Side-chain changes at a nanobody interface with a cyanobacterial DUF1817 protein

The target was a DUF1817 domain-containing protein from unclassified Cyanobacteriota: MRYLTATDIAQLGESLRQIDPAWANQPGSLGEQRVWYQGQEPYFDLMIERQGETISWLQLTLRGQALSWQATTNRITTGETEELDMPPLVSYYAASKGIRLESNFDADFVKLAIAILQTRPEDALLSRAAALLVEAMKA

The starting binder was a nanobody (VHH): QVQLQESGGGLVQPGGSLRLSCAASGSISDLLNMGWYRQPPGKQREWVATIFYDGVTFYADSVKGRFAISRDNAKNTVYLQMNDLKPEDTAVYYCNAQKGFRFSWGQGTQVTVSS

This is the structural model for those sequences.
Amino acid sequence: MRYLTATDIAQLGESLRQIDPAWANQPGSLGEQRVWYQGQEPYFDLMIERQGETISWLQLTLRGQALSWQATTNRITTGETEELDMPPLVSYYAASKGIRLESNFDADFVKLAIAILQTRPEDALLSRAAALLVEAMKA
Amino acid sequence: QVQLQESGGGLVQPGGSLRLSCAASGSISDLLNMGWYRQPPGKQREWVATIFYDGVTFYADSVKGRFAISRDNAKNTVYLQMNDLKPEDTAVYYCNAQKGFRFSWGQGTQVTVSS
């Protein structure tokens, strides 16, 4: 609830920048790529796993809240981080190890995330991620 | 595929009001998410407002309290009520909608707020 007030959605979306940690960004055995967008505020991150143009998984964290989506289930799960940490310089975002994708679905957080992503219509990957979340919420 | 057409733009003095309309070529009741964007002169298109299927709305901070997005499923139309207009609101306004995995954009309507 309180994480949704006084939010500058456009500023959050504009702050997302694709990070290329080349030393940590290696394809998986099936050619998957991980793409990391880092936002301007601490612990604001979007991780996307894709194979070509197909997103297989994504996770967004913002202000102690998190969501995840997987293509195999077409399901969104939401949760909270247990504590705030400084983001690491590696490809693995260790500050989110305390994320609990809880049983209580937070639709308001998912809608906020969608709105943030949709502020970047020029970025095809962010737009695709938003579209996936919108479709998954309909189910 | 949904076709969208904006209307209601025009020239207005600061402090004035306009109501933009976005008419859809088909039912919008099954469109999960619709929004308004604007492109100010010489700038990139920026997000203005979003409305979800259940009526939940989000606004850019620059328009919050002055603009209101709404939808009328019976008329297959989304609206943007713009009050207390300022010169910085001058832009071409675009609506968009998502159906399935496809985004549809309108052609845009010009709003000019003369200082």
């Amino acid at each position: 609830m309180r994480y949704l007030t006084a939010t500058d959605i456009a500023q959050l979306g504009e702050s997302l920048r694709q990070i290329d940690p080349a030393w940590a960004n290696q394809p998986g055995s099936l050619g998957e790529q991980r793409v990391w967008y880092q936002g301007q505020e601490p612990y604001f991150d979007l991780m996307i796993e894709r194979q070509g143009e197909t997103i297989s998984w994504l996770q967004l964290t913002l202000r102690g809240q998190a969501l995840s989506w997987q293509a195999t289930t077409n399901r969104i799960t939401t949760g909270e981080t247990e504590e705030l940490d400084m983001p690491p310089l590696v490809s693995y975002y260790a500050a989110s190890k305390g994320i609990r994708l809880e049983s209580n679905f937070d639709a308001d957080f998912v809608k906020l995330a969608i709105a943030i992503l949709q502020t970047r219509p020029e970025d095809a990957l962010l737009s695709r991620a938003a579209a996936l979340l919108v479709e998954a919420m309909k189910a | 595929q949904v076709q969208l057409q904006e209307s209601g733009g025009g020239l207005v003095q600061p402090g004035g009001s306009l109501r933009l309309s976005c008419a859809a070529s088909g039912s919008i009741s099954d469109l999960l998410n619709m929004g308004w964007y604007r492109q100010p002169p010489g700038k990139q298109r920026e997000w203005v407002a979003t409305i979800f299927y259940d009526g939940v709305t989000f606004y850019a901070d620059s328009v919050k309290g002055r603009f209101a997005i709404s939808r009328d499923n019976a008329k297959n139309t989304v609206y943007l009520q713009m009050n207390d207009l300022k010169p910085e609101d001058t832009a071409v306004y675009y609506c968009n909608a998502q159906k399935g995995f496809r985004f549809s954009w309108g052609q845009g309507t010009q709003v000019t707020v003369s200082s």

The site was mostly helical, with hydrophobic target residues such as I9, I114, A115, A131 and V134 lying among the polar Q118 and the charged K111, E135 and K138. The nanobody met it with all three CDR loops and part of its framework. Residues are numbered sequentially along each chain, not by an antibody scheme.

All structures and effects described here are model predictions, untested by experiment. Each round changed the parent sequence, meaning the best design up to that point, and was compared with it.

Round 1. The binder received L32→A in CDR1 and Y59→A in CDR2. L32 had rested against target V134 and K138, while Y59 had no consistent target contact. Predicted binding by the variant far surpassed that of the parent sequence, and both changes were carried forward. A32 kept only K138, and binder F52 gained target M137. Smaller side chains may have let the loops settle differently, but the contacts did not explain so large a gain or show which change produced it.

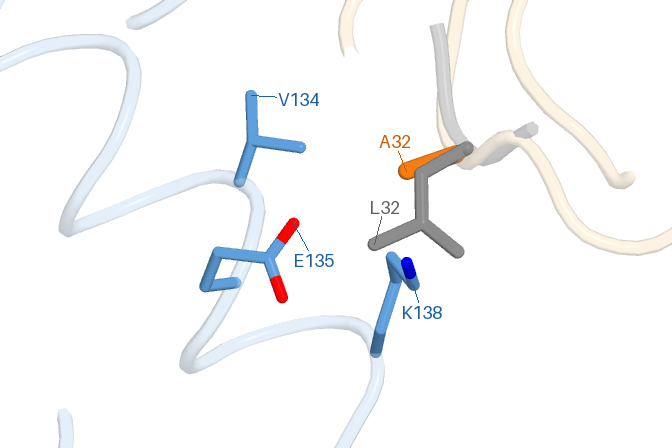
L32→A with target V134, E135 and K138, showing the old side chain in gray, the new one in orange and target residues in blue. Here and below, any dashes link polar atoms that lie close in one sampled model; some don't hold up in repeat predictions, and the text doesn't count them.

Round 2. F52→Y altered a CDR2 ring that touched target K111, I114 and M137, and F103→W a CDR3 ring beside target S127. Applied to this binder, the pair was predicted to be highly detrimental to binding and was dropped. The variant could not be placed reliably on the target. An added hydroxyl near hydrophobic residues, or the bulkier indole, may have fitted poorly.

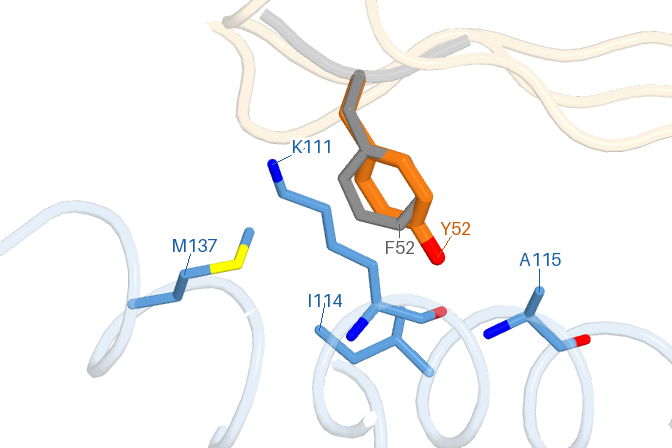
F52→Y overlaid on the parent pose, with target K111, I114, A115 and M137.

Round 3. In CDR1, A32→L restored the original leucine and N33→L placed another beside it. A32 had touched target K138, and N33 had hydrogen-bonded to target Q118. With these changes in place, the target was engaged better in the model, and the variant became the parent sequence. L32 lay against target V134, E135 and K138, and L33 against I114 and Q118. Binder F52 and Y53 both reached target V134, and Y53 also met K138. Broader hydrophobic packing probably outweighed the hydrogen bonds lost from binder D30, N33 and Q98.

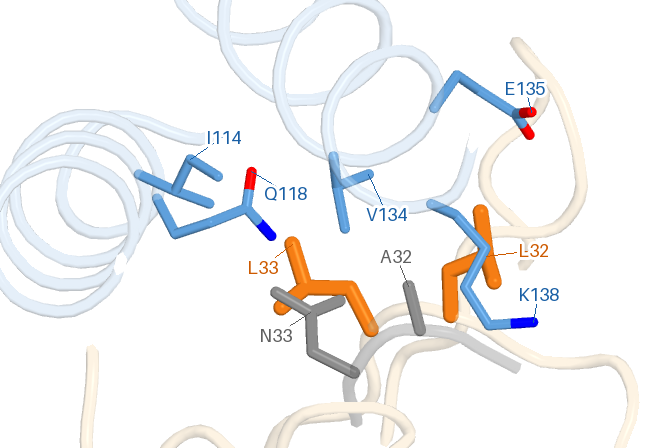
A32→L and N33→L with target I114, Q118, V134, E135 and K138.

Round 4. L32→M came with F58→V in CDR2. L32 had touched target V134, E135 and K138, and F58 had nestled among target I9, K111, L112 and A115. Computed binding trailed far behind that of the parent sequence, which was kept. M32 lost E135, V58 reached only target L4 and I9, and binder L33, F52 and Y53 shed hydrophobic contacts. Valine may have been a poor match for the space the phenyl ring filled, though methionine could also have contributed.

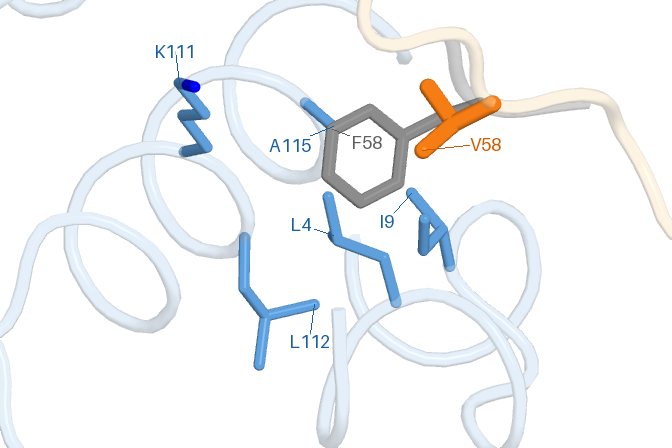
F58→V with target L4, I9, K111, L112 and A115.

Round 5. F58→L replaced the same ring, and F101→V replaced one in CDR3 that covered target A131, L132 and E135. Together they were predicted to harm binding severely and were discarded. No dependable binding geometry emerged. Both positions stayed hydrophobic, suggesting that size or shape mattered for at least one.

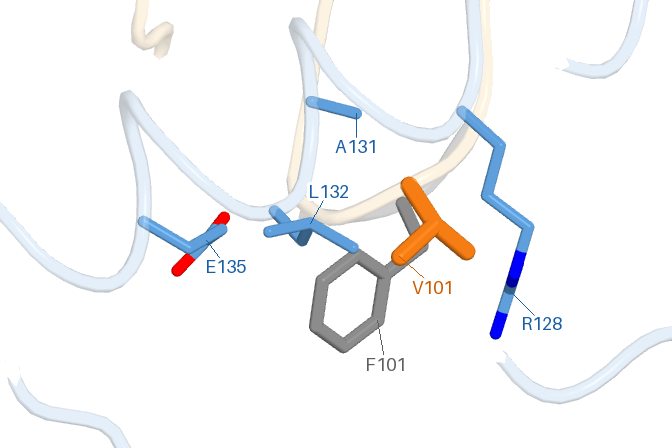
F101→V overlaid on the parent pose, with target R128, A131, L132 and E135.

Round 6. V56→Q and F58→W changed CDR2 residues that both touched target K111, with F58 also meeting I9, L112 and A115. With these in place, modelled engagement was much worse, so the parent sequence stood. Q56 hydrogen-bonded to K111, while W58 lost that residue but kept its other partners. Binder L33 lost target I114, and F52 and Y53 lost target V134. The new hydrogen bond apparently could not offset the disturbed packing.

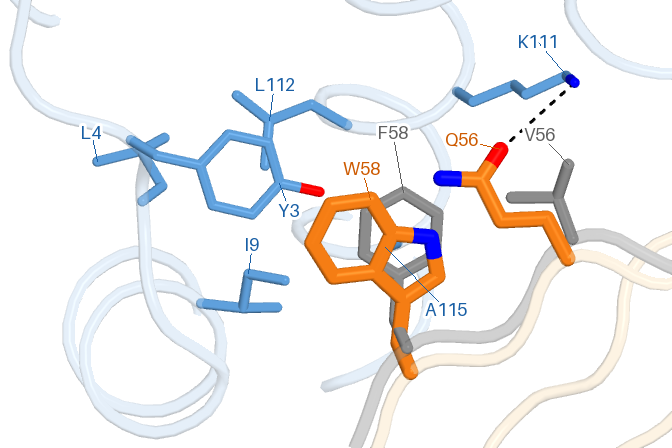
V56→Q and F58→W with target I9, K111, L112 and A115.

Round 7. Y53→F removed the hydroxyl from a CDR2 ring lying on target V134 and K138, and D54→Q neutralized the salt-bridge partner of target K111. Predicted binding fell far short of the parent sequence, and neither change was kept. The variant's placement was uncertain. Loss of the charge pair was a plausible cause, inseparable here from loss of the hydroxyl.

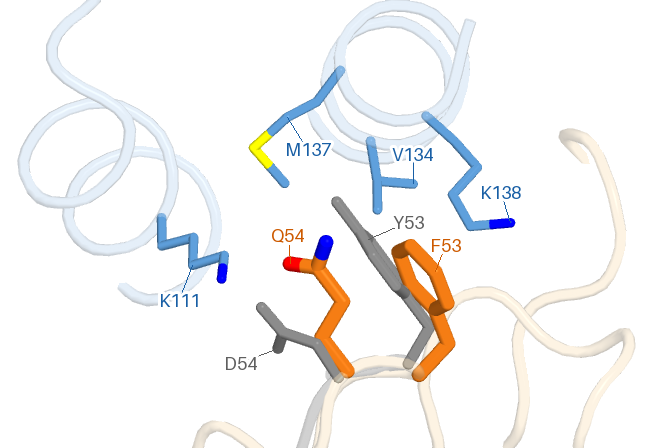
Y53→F and D54→Q overlaid on the parent pose, with target K111, V134, M137 and K138.

Round 8. F52→Y and F58→W enlarged two rings that shared target K111. F52 had also touched target I114 and V134, and F58 the patch around I9. The combination was predicted to be very damaging and was set aside. The nanobody adopted another pose, with Y52 hydrogen-bonding to the backbone of target S15, Q38, G39 and Q40, and W58 against Q11, E14, S15 and Q40. The original site may have lacked room for the larger rings.

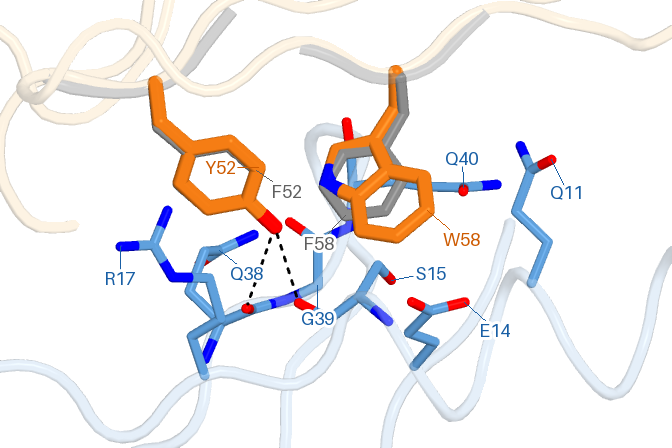
F52→Y and F58→W on superimposed binders, with target Q11, E14, S15, R17 and Q38 to Q40.

Round 9. CDR3 received Q98→I and G100→N. Q98 had touched target A131, and the G100 backbone had hydrogen-bonded to target E135. In the model, the target was engaged about as well as by the parent sequence, which was retained. I98 added target V134, N100 preserved the backbone bond, and binder T50 gained a hydrogen bond to target Q118. However, binder F101 and F103 lost A131, so gains and losses may have cancelled.

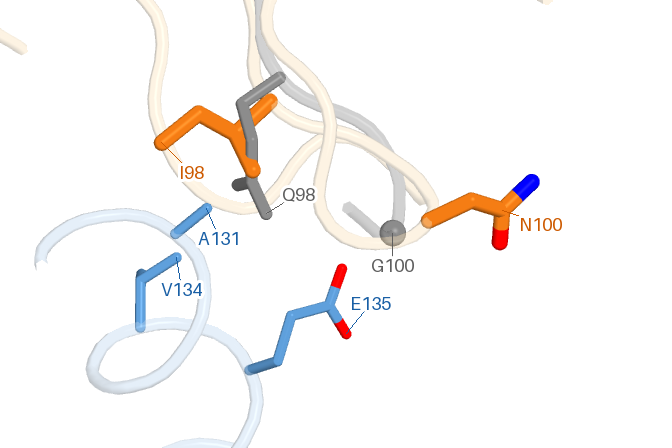
Q98→I and G100→N with target A131, V134 and E135.

Round 10. F58→W, at the target's I9 patch, was paired with F103→T, which removed a ring lying across target Q118, S127 and A131. Expected binding lagged far behind that of the parent sequence, and the variant was dropped. There was no trustworthy pose to explain the loss. Every variant containing W58 had fared badly, which suggested a poor fit, although each carried a second change.

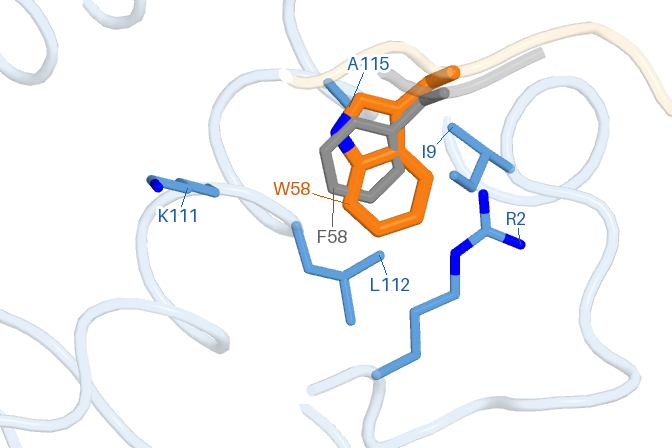
F58→W with target R2, I9, K111, L112 and A115.

Round 11. L33→A shortened a side chain touching target I114 and Q118, while Q98→R put a charge on one touching target A131. These changes were predicted to be detrimental and were not adopted. The binder moved to a different pose, where A33 had no lasting contact and R98 met target W36 and Q38 and formed a salt bridge with D45. Losing the leucine may have loosened the original arrangement.

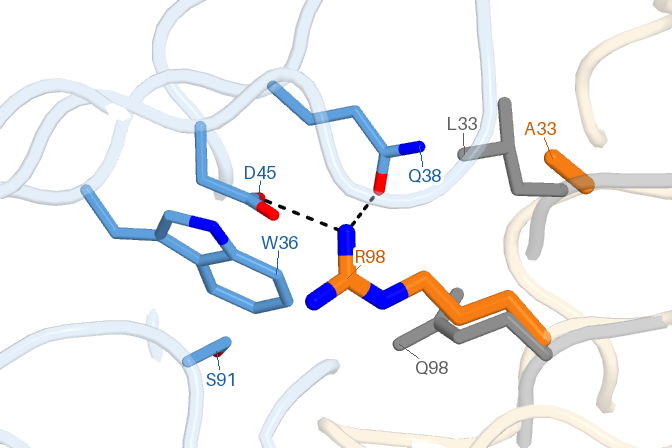
L33→A and Q98→R on superimposed binders, with target W36, Q38, D45 and S91.

Round 12. F52→S removed the ring against target K111, I114 and V134, and Q98→N shortened the residue beside target A131. With both in place, computed engagement was far poorer, leaving the parent sequence unchanged. The model settled on no convincing complex. A small, polar serine probably could not cover the hydrophobic surface under F52, though its effect was not isolated.

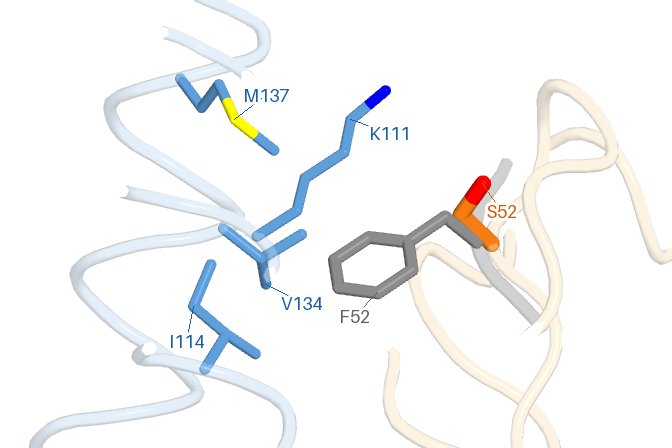
F52→S overlaid on the parent pose, with target K111, I114, V134 and M137.

Round 13. Q98→R was combined with F103→S. Both old residues had touched target A131, and F103 also Q118 and S127. Predicted binding resembled that of the parent sequence, which stayed in use. S103 made no regular contact, but R98 lay along S127 and A131. Binder F101 traded target E135 for R128, and G100 lost its backbone hydrogen bond. Arginine's long side chain may have partly stood in for the missing ring.

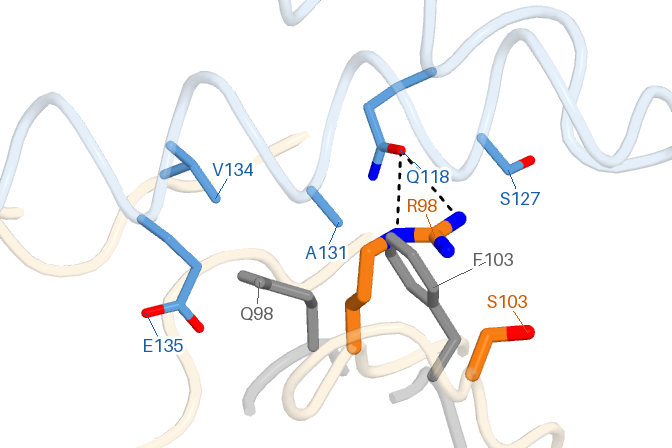
Q98→R and F103→S with target Q118, S127, A131, V134 and E135.

Round 14. Y53→R replaced the ring on target V134 and K138, and N96→Y enlarged a CDR3 residue that only grazed target Q118. The pair was predicted to impair binding greatly and was rejected. In an altered pose, R53 had no stable partner and Y96 merely brushed target W36. Repulsion between arginine and K138, or crowding by the tyrosine, could have disfavored the original site.

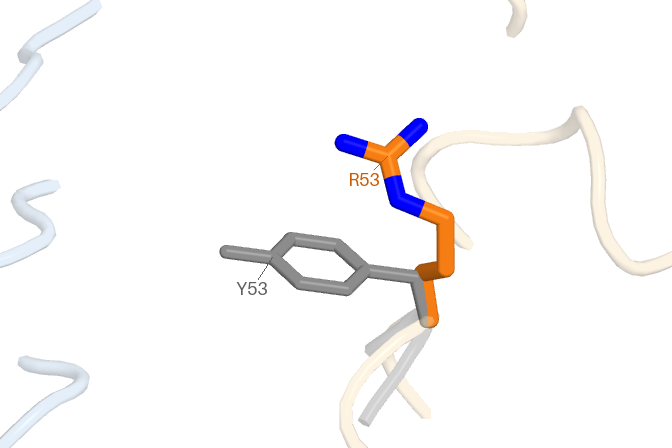
Y53→R on superimposed binders, with no target residue near enough to draw.

Round 15. Y53→S removed the same ring from target V134 and K138, while A59→Y restored the starting residue at a position without steady target contact. The modelled target was engaged much less well than by the parent sequence, which was kept. Neither new residue made a persistent contact. Binder Q98 regained its hydrogen bond to the target A131 backbone, but L32, L33 and F52 lost target E135, I114 and V134, respectively. Y53 may have supported this packing, or A59 may have helped indirectly, consistent with round 1.

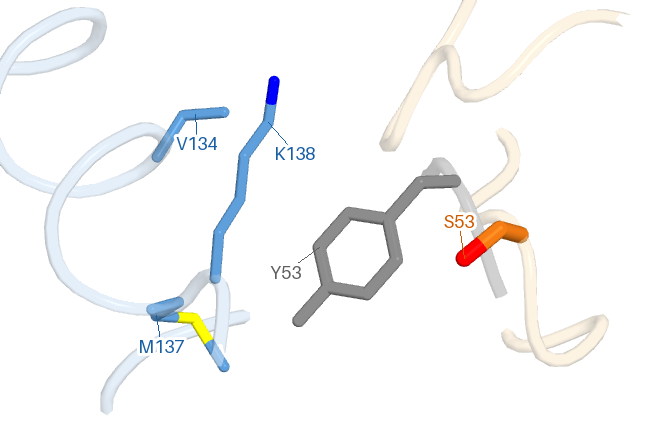
Y53→S with target V134, M137 and K138.

Round 16. F52→E and Y53→F changed adjacent rings that together covered target K111, I114, V134 and K138. Computed binding was far below that of the parent sequence, and both changes were discarded. No reliable pose was found. Burying a carboxylate against hydrophobic residues may have cost more than any attraction to K111, and the missing hydroxyl could also have mattered.

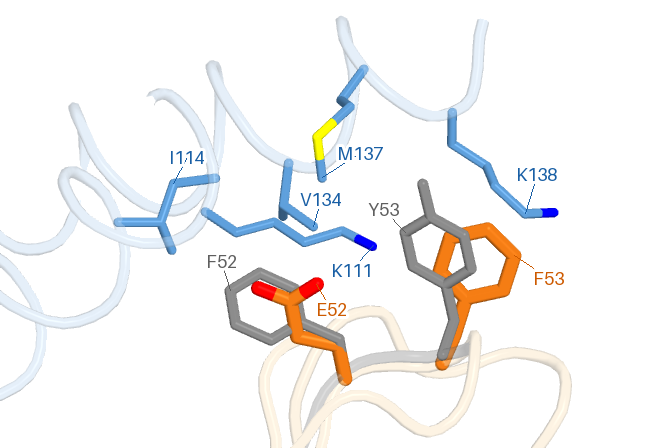
F52→E and Y53→F overlaid on the parent pose, with target K111, I114, V134, M137 and K138.

Round 17. L32→I reshaped the side chain on target V134, E135 and K138, and F52→L replaced the ring on target K111, I114 and V134. Applied together, they were predicted to be strongly detrimental and were not kept. The complex was too uncertain for contacts to be assigned. Since both changes preserved hydrophobicity, branching or ring shape probably mattered.

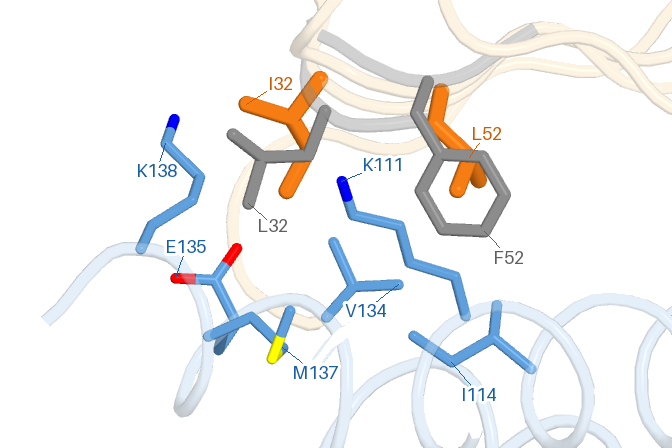
L32→I and F52→L with target K111, I114, V134, E135, M137 and K138.

The best design came from round 3. It differed from the start only by N33→L and Y59→A, and was predicted to bind far better.

Its sequence was: QVQLQESGGGLVQPGGSLRLSCAASGSISDLLLMGWYRQPPGKQREWVATIFYDGVTFAADSVKGRFAISRDNAKNTVYLQMNDLKPEDTAVYYCNAQKGFRFSWGQGTQVTVSS

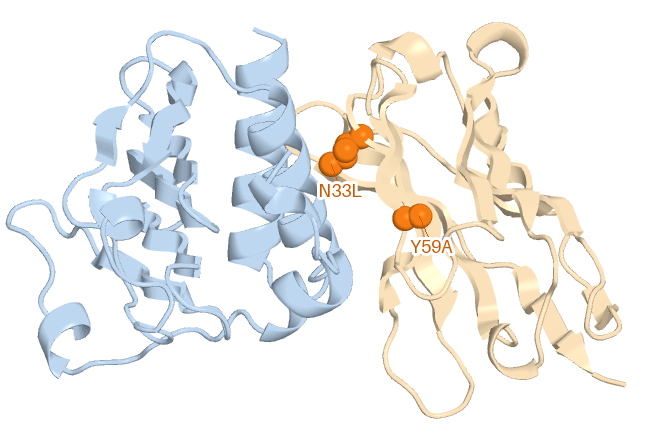
The final complex, with the target in pale blue, the binder in pale orange and side chains that differ from the start as orange spheres.

For this target, the predictions favored closely fitted hydrophobic packing, centered on binder F58 against target I9, K111, L112 and A115, and binder F52 against target K111, I114 and V134. Every variant replacing either phenylalanine fared much worse, although always alongside another change. The favored binder extended this surface with leucines at 32 and 33 and tyrosine at 53, kept an acidic D54 opposite target K111, and carried alanine at 59, whose role remained unresolved. Its framework residues Y37, W47 and W105 also met the target but were never varied.

CDR3 appeared more tolerant at positions 98, 100 and 103, in combinations that retained F101 and kept target A131 covered. The predictions argued against resizing the rings at 52 and 58, putting small polar or charged residues at 52 or 53, and giving up hydrophobic packing for an extra hydrogen bond.